The target was the archaeal 50S ribosomal protein L14e.

Target sequence: MFKPGLICRKTAGQEKGRVCIVLDVKDNLATIDGYVRKRKCNIGHLEPLASVELPNGASHEDILVLLEASGFKNGGIDKKKKAMKERWKKKSKAR

Starting nanobody, numbered sequentially along the chain: QVQLQESGGGLVQPGGSLRLSCAASGFTFSPLAMGWFRQAPGKEREFVAASISKFDTTNYADSVKGRFTISTDNAKNTVYLQMNSLNSGDTAVYYCAALTPEGYRGGGPYGYDYWGQGTQVTVSS

Predicted starting complex, target first:
């Protein structure tokens, strides 16, 4: 059942494979956020993965923390995140 | 110095139970979450369970739901994993991990930045 707190993977579109969480549902449209842009999405394009309690007024950063803590990776972004982290480490290291 | 120390692993028969413990010390700030992960030989480390104190909630991998329970004892700075109805697919090294505010921004796999050394769980007949 699609409801707030449902963690899903997108099955279609530019963000296919990315993990998100349902914030709200109206008819056949879910408002989603996470490793995707916050937007409305047809529930037919979402594959349920897990359910968690969603705190009221959760920010985008809160949702990312919730997804990471729940064991969900952003599909396909790990290489970009790692490369970006390596660039930051080079700039910030004293040695 | 942050340290995580797992204990409670061992050899158990199929259908049996085991309780893992993870003693945590050296944190400057409370972790956002504490998690359990496992790794079988030749496989990638996988998520098992998390206690997400930031949001007062828990989450479990589908393969362990209904069989495993994560809990905490804040007075002892200890997190537990109660494992029931064990089967051969649960054989692995189990790791405790902590998600911290600092680690979240630059952390390791799944955003967790502190990891224990692991404890072996073996399910055999």
């Amino acid at each position: 059942m699609f409801k707030p707190g449902l963690i899903c993977r997108k099955t279609a579109g530019q963000e296919k494979g990315r993990v998100c969480i349902v914030l709200d549902v109206k008819d056949n449209l879910a408002t989603i956020d996470g490793y995707v842009r916050k937007r409305k999405c047809n529930i037919g394009h979402l594959e349920p993965l897990a359910s968690v309690e969603l705190p009221n007024g959760a920010s985008h950063e809160d949702i990312l923390v919730l997804l990471e803590a729940s064991g969900f990776k952003n599909g396909g972004i790990d290489k970009k995140k790692k490369a970006m982290k390596e660039r930051w480490k080079k700039k910030s290291k004293a040695r | 110095q942050v340290q995580l120390q797992e204990s409670g692993g061992g050899l158990v028969q199929p259908g049996g139970s085991l309780r893992l413990s993870c003693a945590a010390s050296g944190f400057t700030f409370s972790p956002l979450a504490m998690g359990w992960f496992r790794q079988a030989p030749g496989k990638e480390r996988e998520f098992v369970a998390a206690s997400i104190s930031k949001f007062d909630t828990t989450n479990y991998a589908d393969s362990v739901k209904g069989r495993f329970t994560i809990s905490t004892d804040n007075a002892k700075n200890t997190v537990y994993l109660q494992m029931n109805s064990l089967n051969s697919g649960d054989t692995a090294v189990y790791y405790c991990a902590a998600l911290t505010p600092e680690g979240y921004r630059g952390g390791g796999p799944y955003g967790y930045d502190y990891w224990g050394q692991g404890t072996q769980v073996t399910v055999s007949s």

All structures and binding effects described here were computed, not measured.

## Variant 1: I52F, F55R, N59Y

Three mutations were made in the binder's CDR2. I52 had rested against target A69, F55 against target P55, D62, V65 and L66, and N59 against target V52 and S70. The variant was predicted to come out far behind the starting design, which remained the incumbent. No reliable pose was obtained, so contacts could not explain the result. A charged arginine may have suited the largely nonpolar patch poorly, but its effect was not isolated.

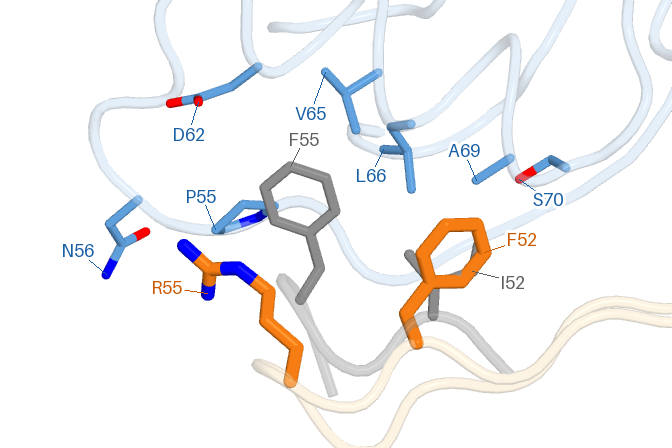
F55R and I52F are overlaid on the earlier pose near target P55, D62, V65, L66 and A69, with old side chains gray, new ones orange and target residues blue. Dashes in these pictures mark polar contacts in a single prediction; the text follows the consensus of the predictions, so the two can differ.

## Variant 2: D56G, G107Y, Y110L

Binder D56 in CDR2 had no lasting contact, while in CDR3, G107 grazed target K85 and Y110 lay against target K73. The computed effect of replacing them was favorable for binding, and the variant became the incumbent. In a shifted pose, Y107 met target K81, K82 and K85, L110 only brushed target E68, and G56 stayed free. Binder T57 also reached target E53. An aromatic ring lying along lysine side chains may have helped, although no single mutation could be credited.

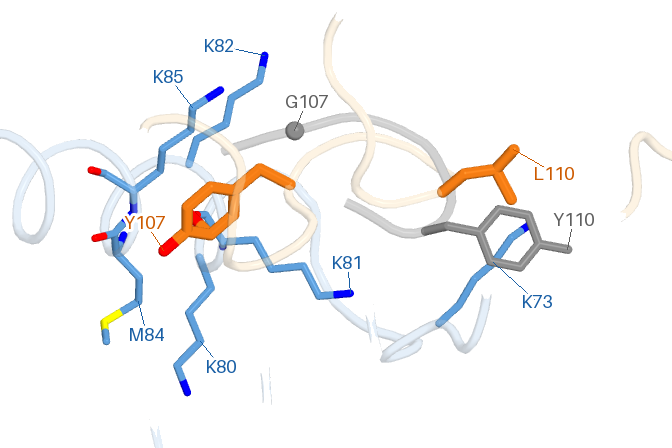
G107Y and Y110L are shown in the new pose with target K73, K81, K82 and K85.

## Variant 3: F55Y, L99A, Y107G

This variant added a hydroxyl to binder F55, which covered target P55, D62, V65 and L66. It also cut back two CDR3 residues, L99 on target E68 and A69, and Y107 on the target lysines. All told, it was predicted to bind far more weakly than the incumbent. It could not be placed with confidence, so the cause was unresolved, though removing two large contacting side chains was a plausible cost.

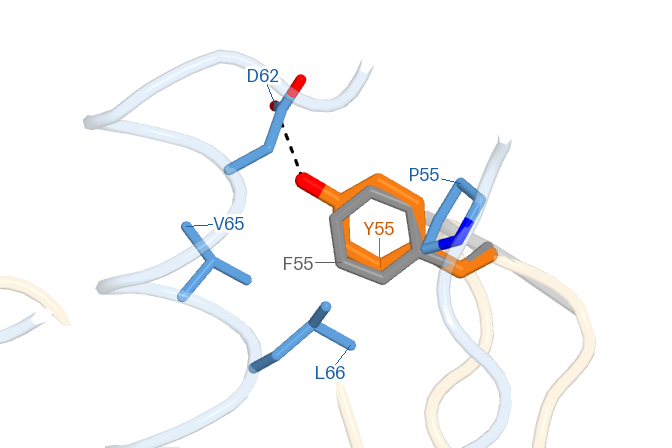
F55Y is shown with target P55, D62, V65 and L66.

## Variant 4: E102R, R105K, Y107D

In the binder's CDR3, E102 had made a backbone hydrogen bond to target K85, R105 had no stable partner, and Y107 lay along target K81, K82 and K85. If tested, the variant was expected to finish about level with the incumbent, which was kept. None of the new residues held a contact. The pose moved, and binder L110 took over from Y104 on target V65. The lysine contacts therefore appeared dispensable, or their loss was offset.

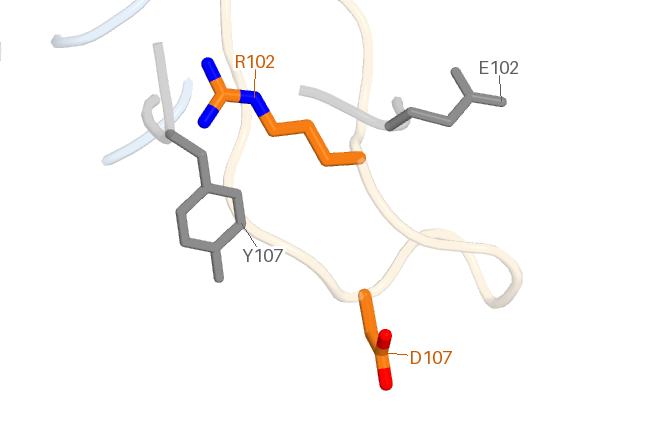
Y107D and E102R are shown with the old binder overlaid on the new pose.

## Variant 5: F55Y

F55Y was next made alone, at the CDR2 ring covering target P55, D62, V65 and L66. Its modelled effect was unfavorable for binding, and it was not retained. The tyrosine kept those contacts and hydrogen-bonded to target D62, but the pose shifted and binder T57 left target E53. In this background, the new bond apparently did not repay the rearrangement.

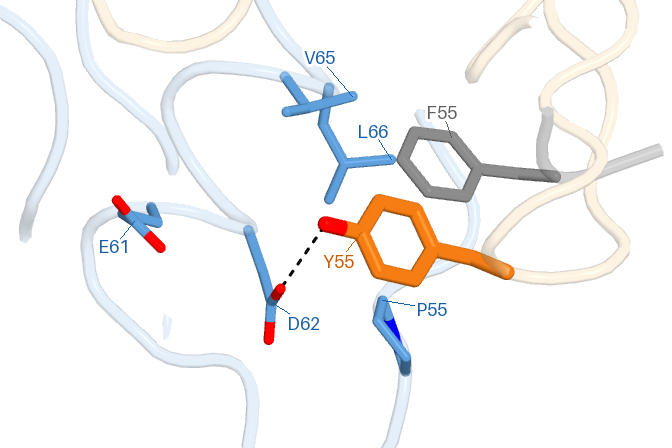
F55Y is shown beside target P55, E61, D62, V65 and L66.

## Variant 6: Y112Q

Binder Y112 in CDR3 had leaned on target A69 and hydrogen-bonded to its backbone. Overall, the glutamine variant was predicted to bind more weakly than the incumbent. Q112 made no lasting contact. In the altered pose, binder F55 and Y104 both lost target V65, although binder D113 gained a salt bridge to target K73. Glutamine probably lacked the reach and flat surface that let tyrosine both bond to and cover this end of the target helix.

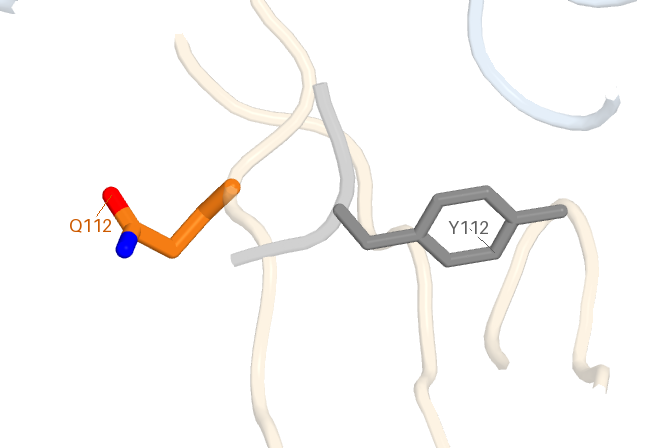
Y112Q is shown with the earlier binder superposed on the new pose.

## Variant 7: N59S

In the incumbent, CDR2 residue N59 touched target V52 and hydrogen-bonded to target S70. The serine variant was predicted to come out far ahead, and it became the incumbent. S59 kept both interactions and added a hydrogen bond to the backbone of target S51. As the pose shifted, binder T58, Y60 and D62 formed backbone-to-backbone hydrogen bonds with target E53, S51 and L49, respectively.

The shorter side chain likely let the chains approach closely enough to pair like neighboring strands of a sheet. That seemed to outweigh the loss of binder L32's contact with target V65 and binder K54's salt bridge to target D62.

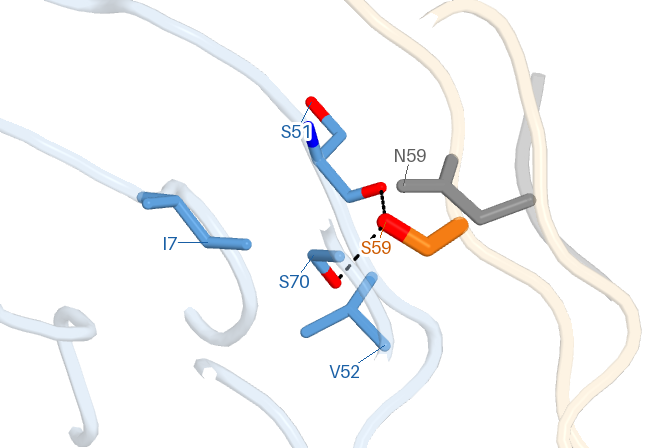
N59S is shown with target I7, S51, V52 and S70.

## Variant 8: K54M, S59L, P109W

Binder K54 in CDR2 had touched target V65, S59 bonded to target S51 and S70, and P109 in CDR3 had no regular partner. The computed effect of the three mutations was strongly unfavorable, and the incumbent stood. M54 stayed on target V65, and W109 grazed target E68. L59 contacted target I7, V52 and S70 without hydrogen bonds, and binder T58 lost its backbone bond to target E53. A bulkier, nonpolar residue at 59 may have disturbed the strand pairing.

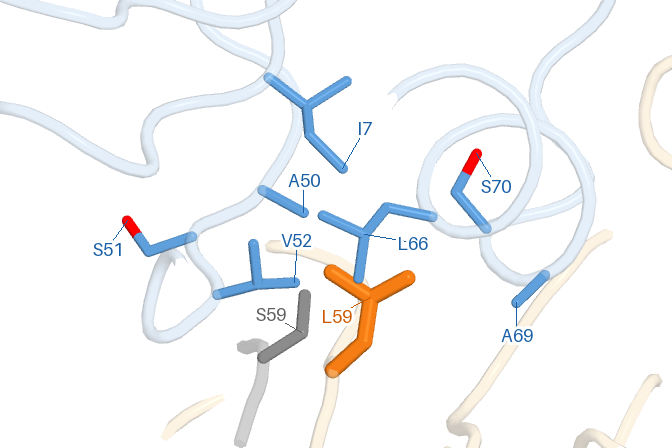
S59L is shown among target I7, S51, V52 and S70.

## Variant 9: I52V, G106L, G108M

This variant shortened binder I52, which sat against target L66 and A69, and enlarged two CDR3 glycines. G106 had no persistent contact, and G108 skimmed target K85. Taken together, the mutations were predicted to weaken binding greatly, and none was kept. No trustworthy pose emerged to explain this. Reduced packing at 52 and restricted loop conformations were both possible.

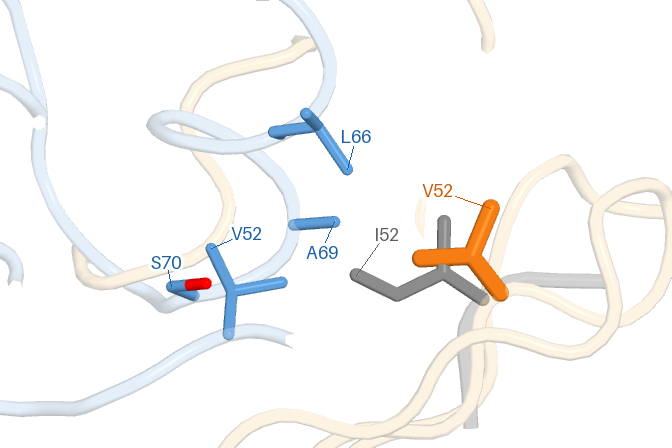
I52V is overlaid on the earlier pose beside target V52, L66, A69 and S70.

## Variant 10: F29S, L32I, F55Y

Binder F29 and L32 in CDR1 had no stable contacts in the incumbent, while F55 still covered target P55, D62, V65 and L66. The variant was expected to finish ahead of the incumbent and replaced it. S29 stayed free, I32 brushed target V65, and Y55 kept the ring's contacts while hydrogen-bonding to target D62. Binder R105 gained a salt bridge to target E61 and a backbone hydrogen bond to target E68. Since F55Y alone had been unfavorable, the gain presumably depended on the CDR1 mutations or on the pose adopted after N59S.

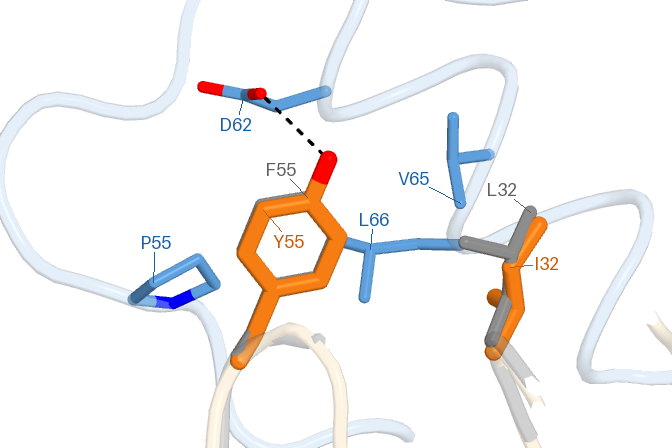
F55Y and L32I are shown with target P55, D62, V65 and L66.

## Variant 11: L99R

Arginine replaced the CDR3 leucine that lay against target E68 and A69. The predicted effect was unfavorable for binding, and leucine was retained. R99 formed a salt bridge with target E68 but no longer touched A69. Binder Y104 lost target V65 and E68, and binder R105 lost its bridge to target E61. The new charge pair apparently came at the expense of the surrounding loop's fit.

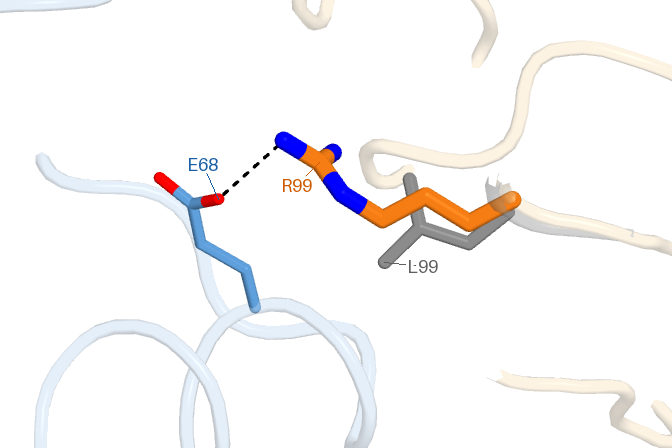
L99R is shown in the new pose beside target E68.

## Variant 12: I52Y

A tyrosine ring replaced CDR2 residue I52, which had nestled against target L66 and A69. All told, the variant was predicted to bind far more weakly than the incumbent. Y52 contacted target V65 and L66, the same residues that binder Y55 lost, while binder K54 regained its salt bridge to target D62. The larger residue probably crowded its neighbor off the helix's nonpolar face.

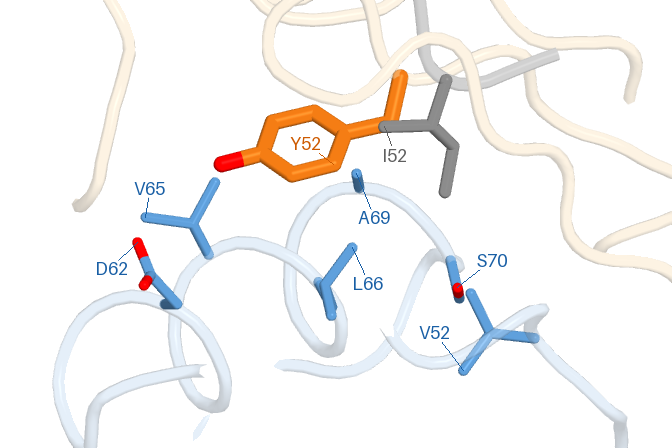
I52Y is shown with target D62, V65, L66 and A69.

## Variant 13: S59N, Y107G, G108A

Binder S59, bonded to target S51 and S70, reverted to asparagine, alongside mutations of Y107 and G108, which both lightly touched target K73. If tested, the variant was expected to fall far behind the incumbent. N59 held only target S70, G107 grazed target E61, and A108 had no steady partner. The pose moved, and binder T57 and T58 lost target E53. This partial reversal of variant 7 pointed to position 59, without excluding the other mutations.

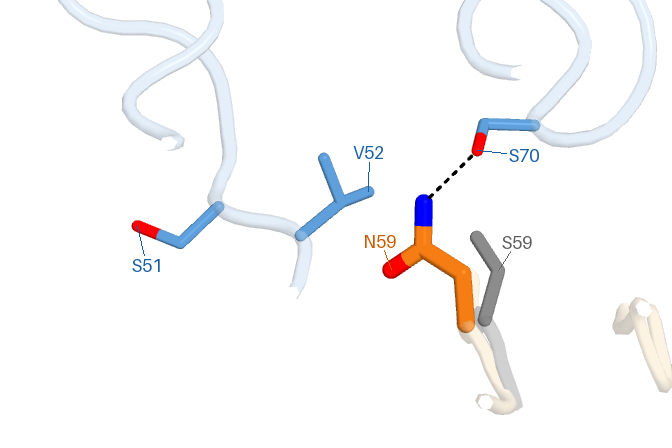
S59N is shown in the new pose with target S51, V52 and S70.

## Variant 14: S59R

Binder S59, which engaged target S51, V52 and S70, was changed alone to arginine. The modelled effect was strongly unfavorable, and serine was kept. R59 reached target F72 and bonded to the backbone of target S70, but binder T58 and Y60 lost their backbone bonds to target E53 and S51. This isolated mutation supported the inference that a long side chain here obstructed strand pairing, even when it found contacts of its own.

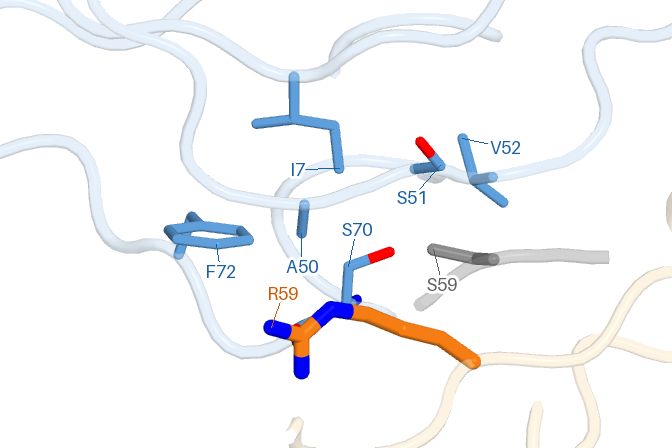
S59R is shown near target S51, V52, S70 and F72.

## Variant 15: T58F, L110V, Y112D

Binder T58 had paired through its backbone with target E53, L110 skimmed target E68, G71 and K73, and Y112 held target A69. On balance, the variant was predicted to bind more weakly than the incumbent. F58 preserved the backbone bond, which needs no particular side chain, whereas V110 and D112 made no lasting contacts. Binder R105 also lost its bridge to target E61. Removal of Y112 was a likely contributor, given variant 6.

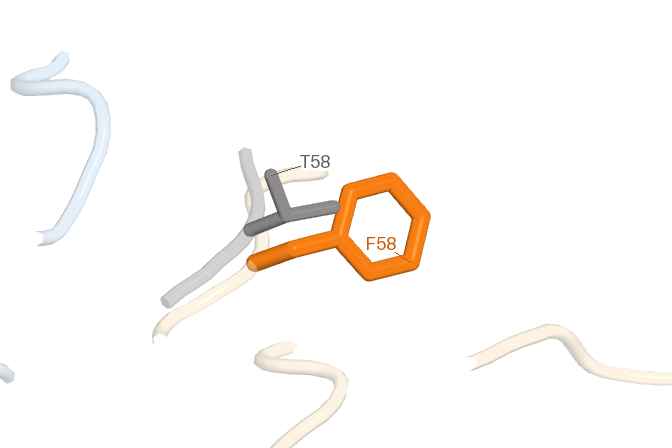
T58F is shown with no target residue near enough to be drawn.

## Variant 16: G103A, Y104W, G106D

In the binder's CDR3, G103 had grazed target E68, Y104 rested on target V65 and E68, and G106 made a backbone hydrogen bond to target K73. The variant was predicted to come out behind the incumbent. W104 extended the ring's contacts to target L64, but A103 and D106 held none, and binder R105 lost its bonds to target E61 and E68. Replacing the glycines or enlarging the ring may have reshaped the loop at a net cost.

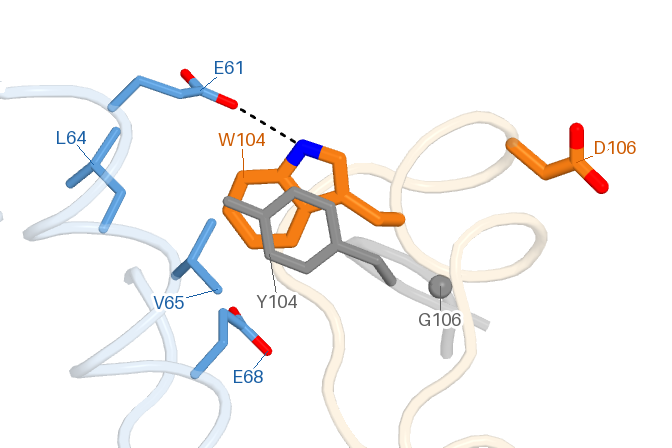
Y104W and G106D are shown with target E61, L64, V65 and E68.

## Variant 17: L99S

Binder L99, against target E68 and A69, was reduced to a small polar serine. The computed effect was unfavorable for binding, and the incumbent stood. S99 had no stable contact, and binder Y104 and R105 lost the same interactions as with L99R. Similar losses from a longer and a shorter residue suggested that leucine's nonpolar bulk both covered the helix and braced CDR3.

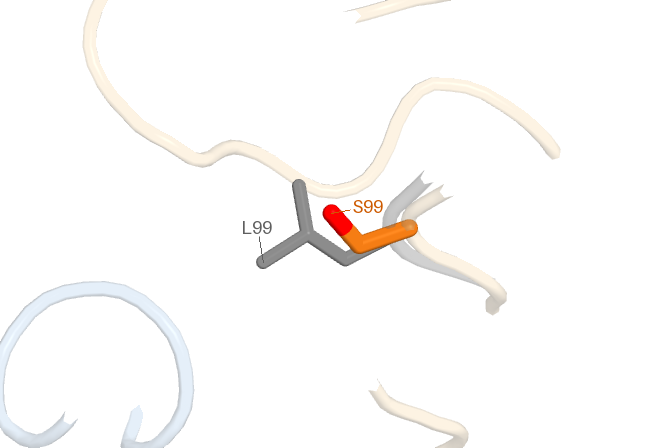
L99S is shown with the old binder superposed on the new pose.

## Variant 18: S59G, G103L, Y107M

Binder S59 had bonded to target S51 and S70, while G103 and Y107 only brushed target E68 and K73, respectively. All told, the variant was predicted to bind more weakly than the incumbent. G59 kept only faint contact with target S51 and V52, L103 had no steady partner, and M107 met target K81 and M84. Binder Y104 lost target V65 and E68. Loss of the serine hydroxyl and disturbance of CDR3 could each have contributed.

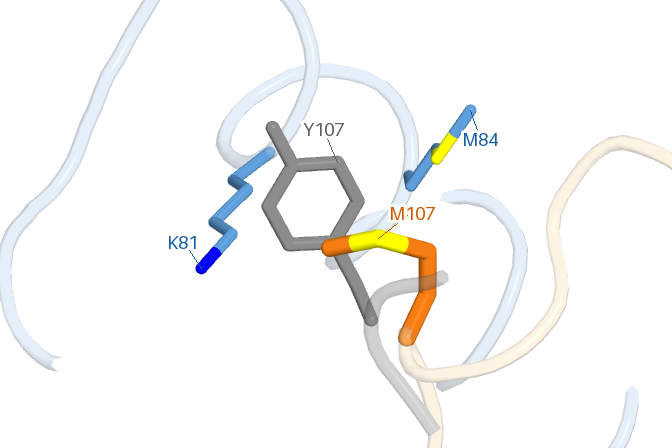
Y107M is shown in the new pose with target K81 and M84.

## Overall design and target preferences

Variant 10 was the best design overall, carrying F29S, L32I, F55Y, D56G, N59S, G107Y and Y110L. It was predicted to bind far better than the starting nanobody, with a confidently modelled interface.

Final sequence: QVQLQESGGGLVQPGGSLRLSCAASGFTSSPIAMGWFRQAPGKEREFVAASISKYGTTSYADSVKGRFTISTDNAKNTVYLQMNSLNSGDTAVYYCAALTPEGYRGYGPLGYDYWGQGTQVTVSS

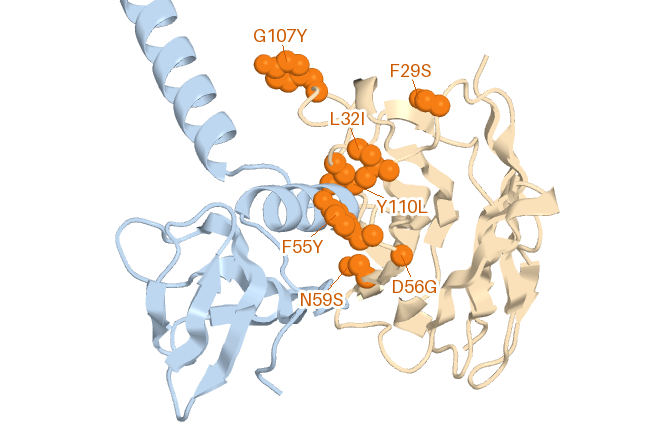
The whole final complex is shown with the target pale blue, the binder pale orange and side chains that differ from the start as orange spheres.

The predictions favored a binder that paired its backbone with target L49 to E53 while covering the target helix from E61 to S70. The pairing ran through binder T58, Y60 and D62 and was best served by a small hydrogen-bonding serine at 59. Asparagine and arginine were much poorer there, and variants containing leucine, tyrosine or glycine also fell behind, although each carried other mutations.

On the helix, the predictions favored medium-sized aliphatic residues at binder 52 and 99, an aromatic ring at 55, and tyrosine at 112 against target A69. Tyrosine at 55 was carried forward only with S59 and the CDR1 mutations. Binder Y104 on target V65 and E68, and binder R105 opposite target E61, completed this face, with framework F37 and F47 against target G71.

Changes to avoid, by these predictions, were added bulk at binder 52 or 59, a charged or small polar residue at 99, and removal of the ring at 112. A new salt bridge or hydrogen bond generally did not improve predicted binding when it displaced the strand pairing or the nonpolar contacts on the helix.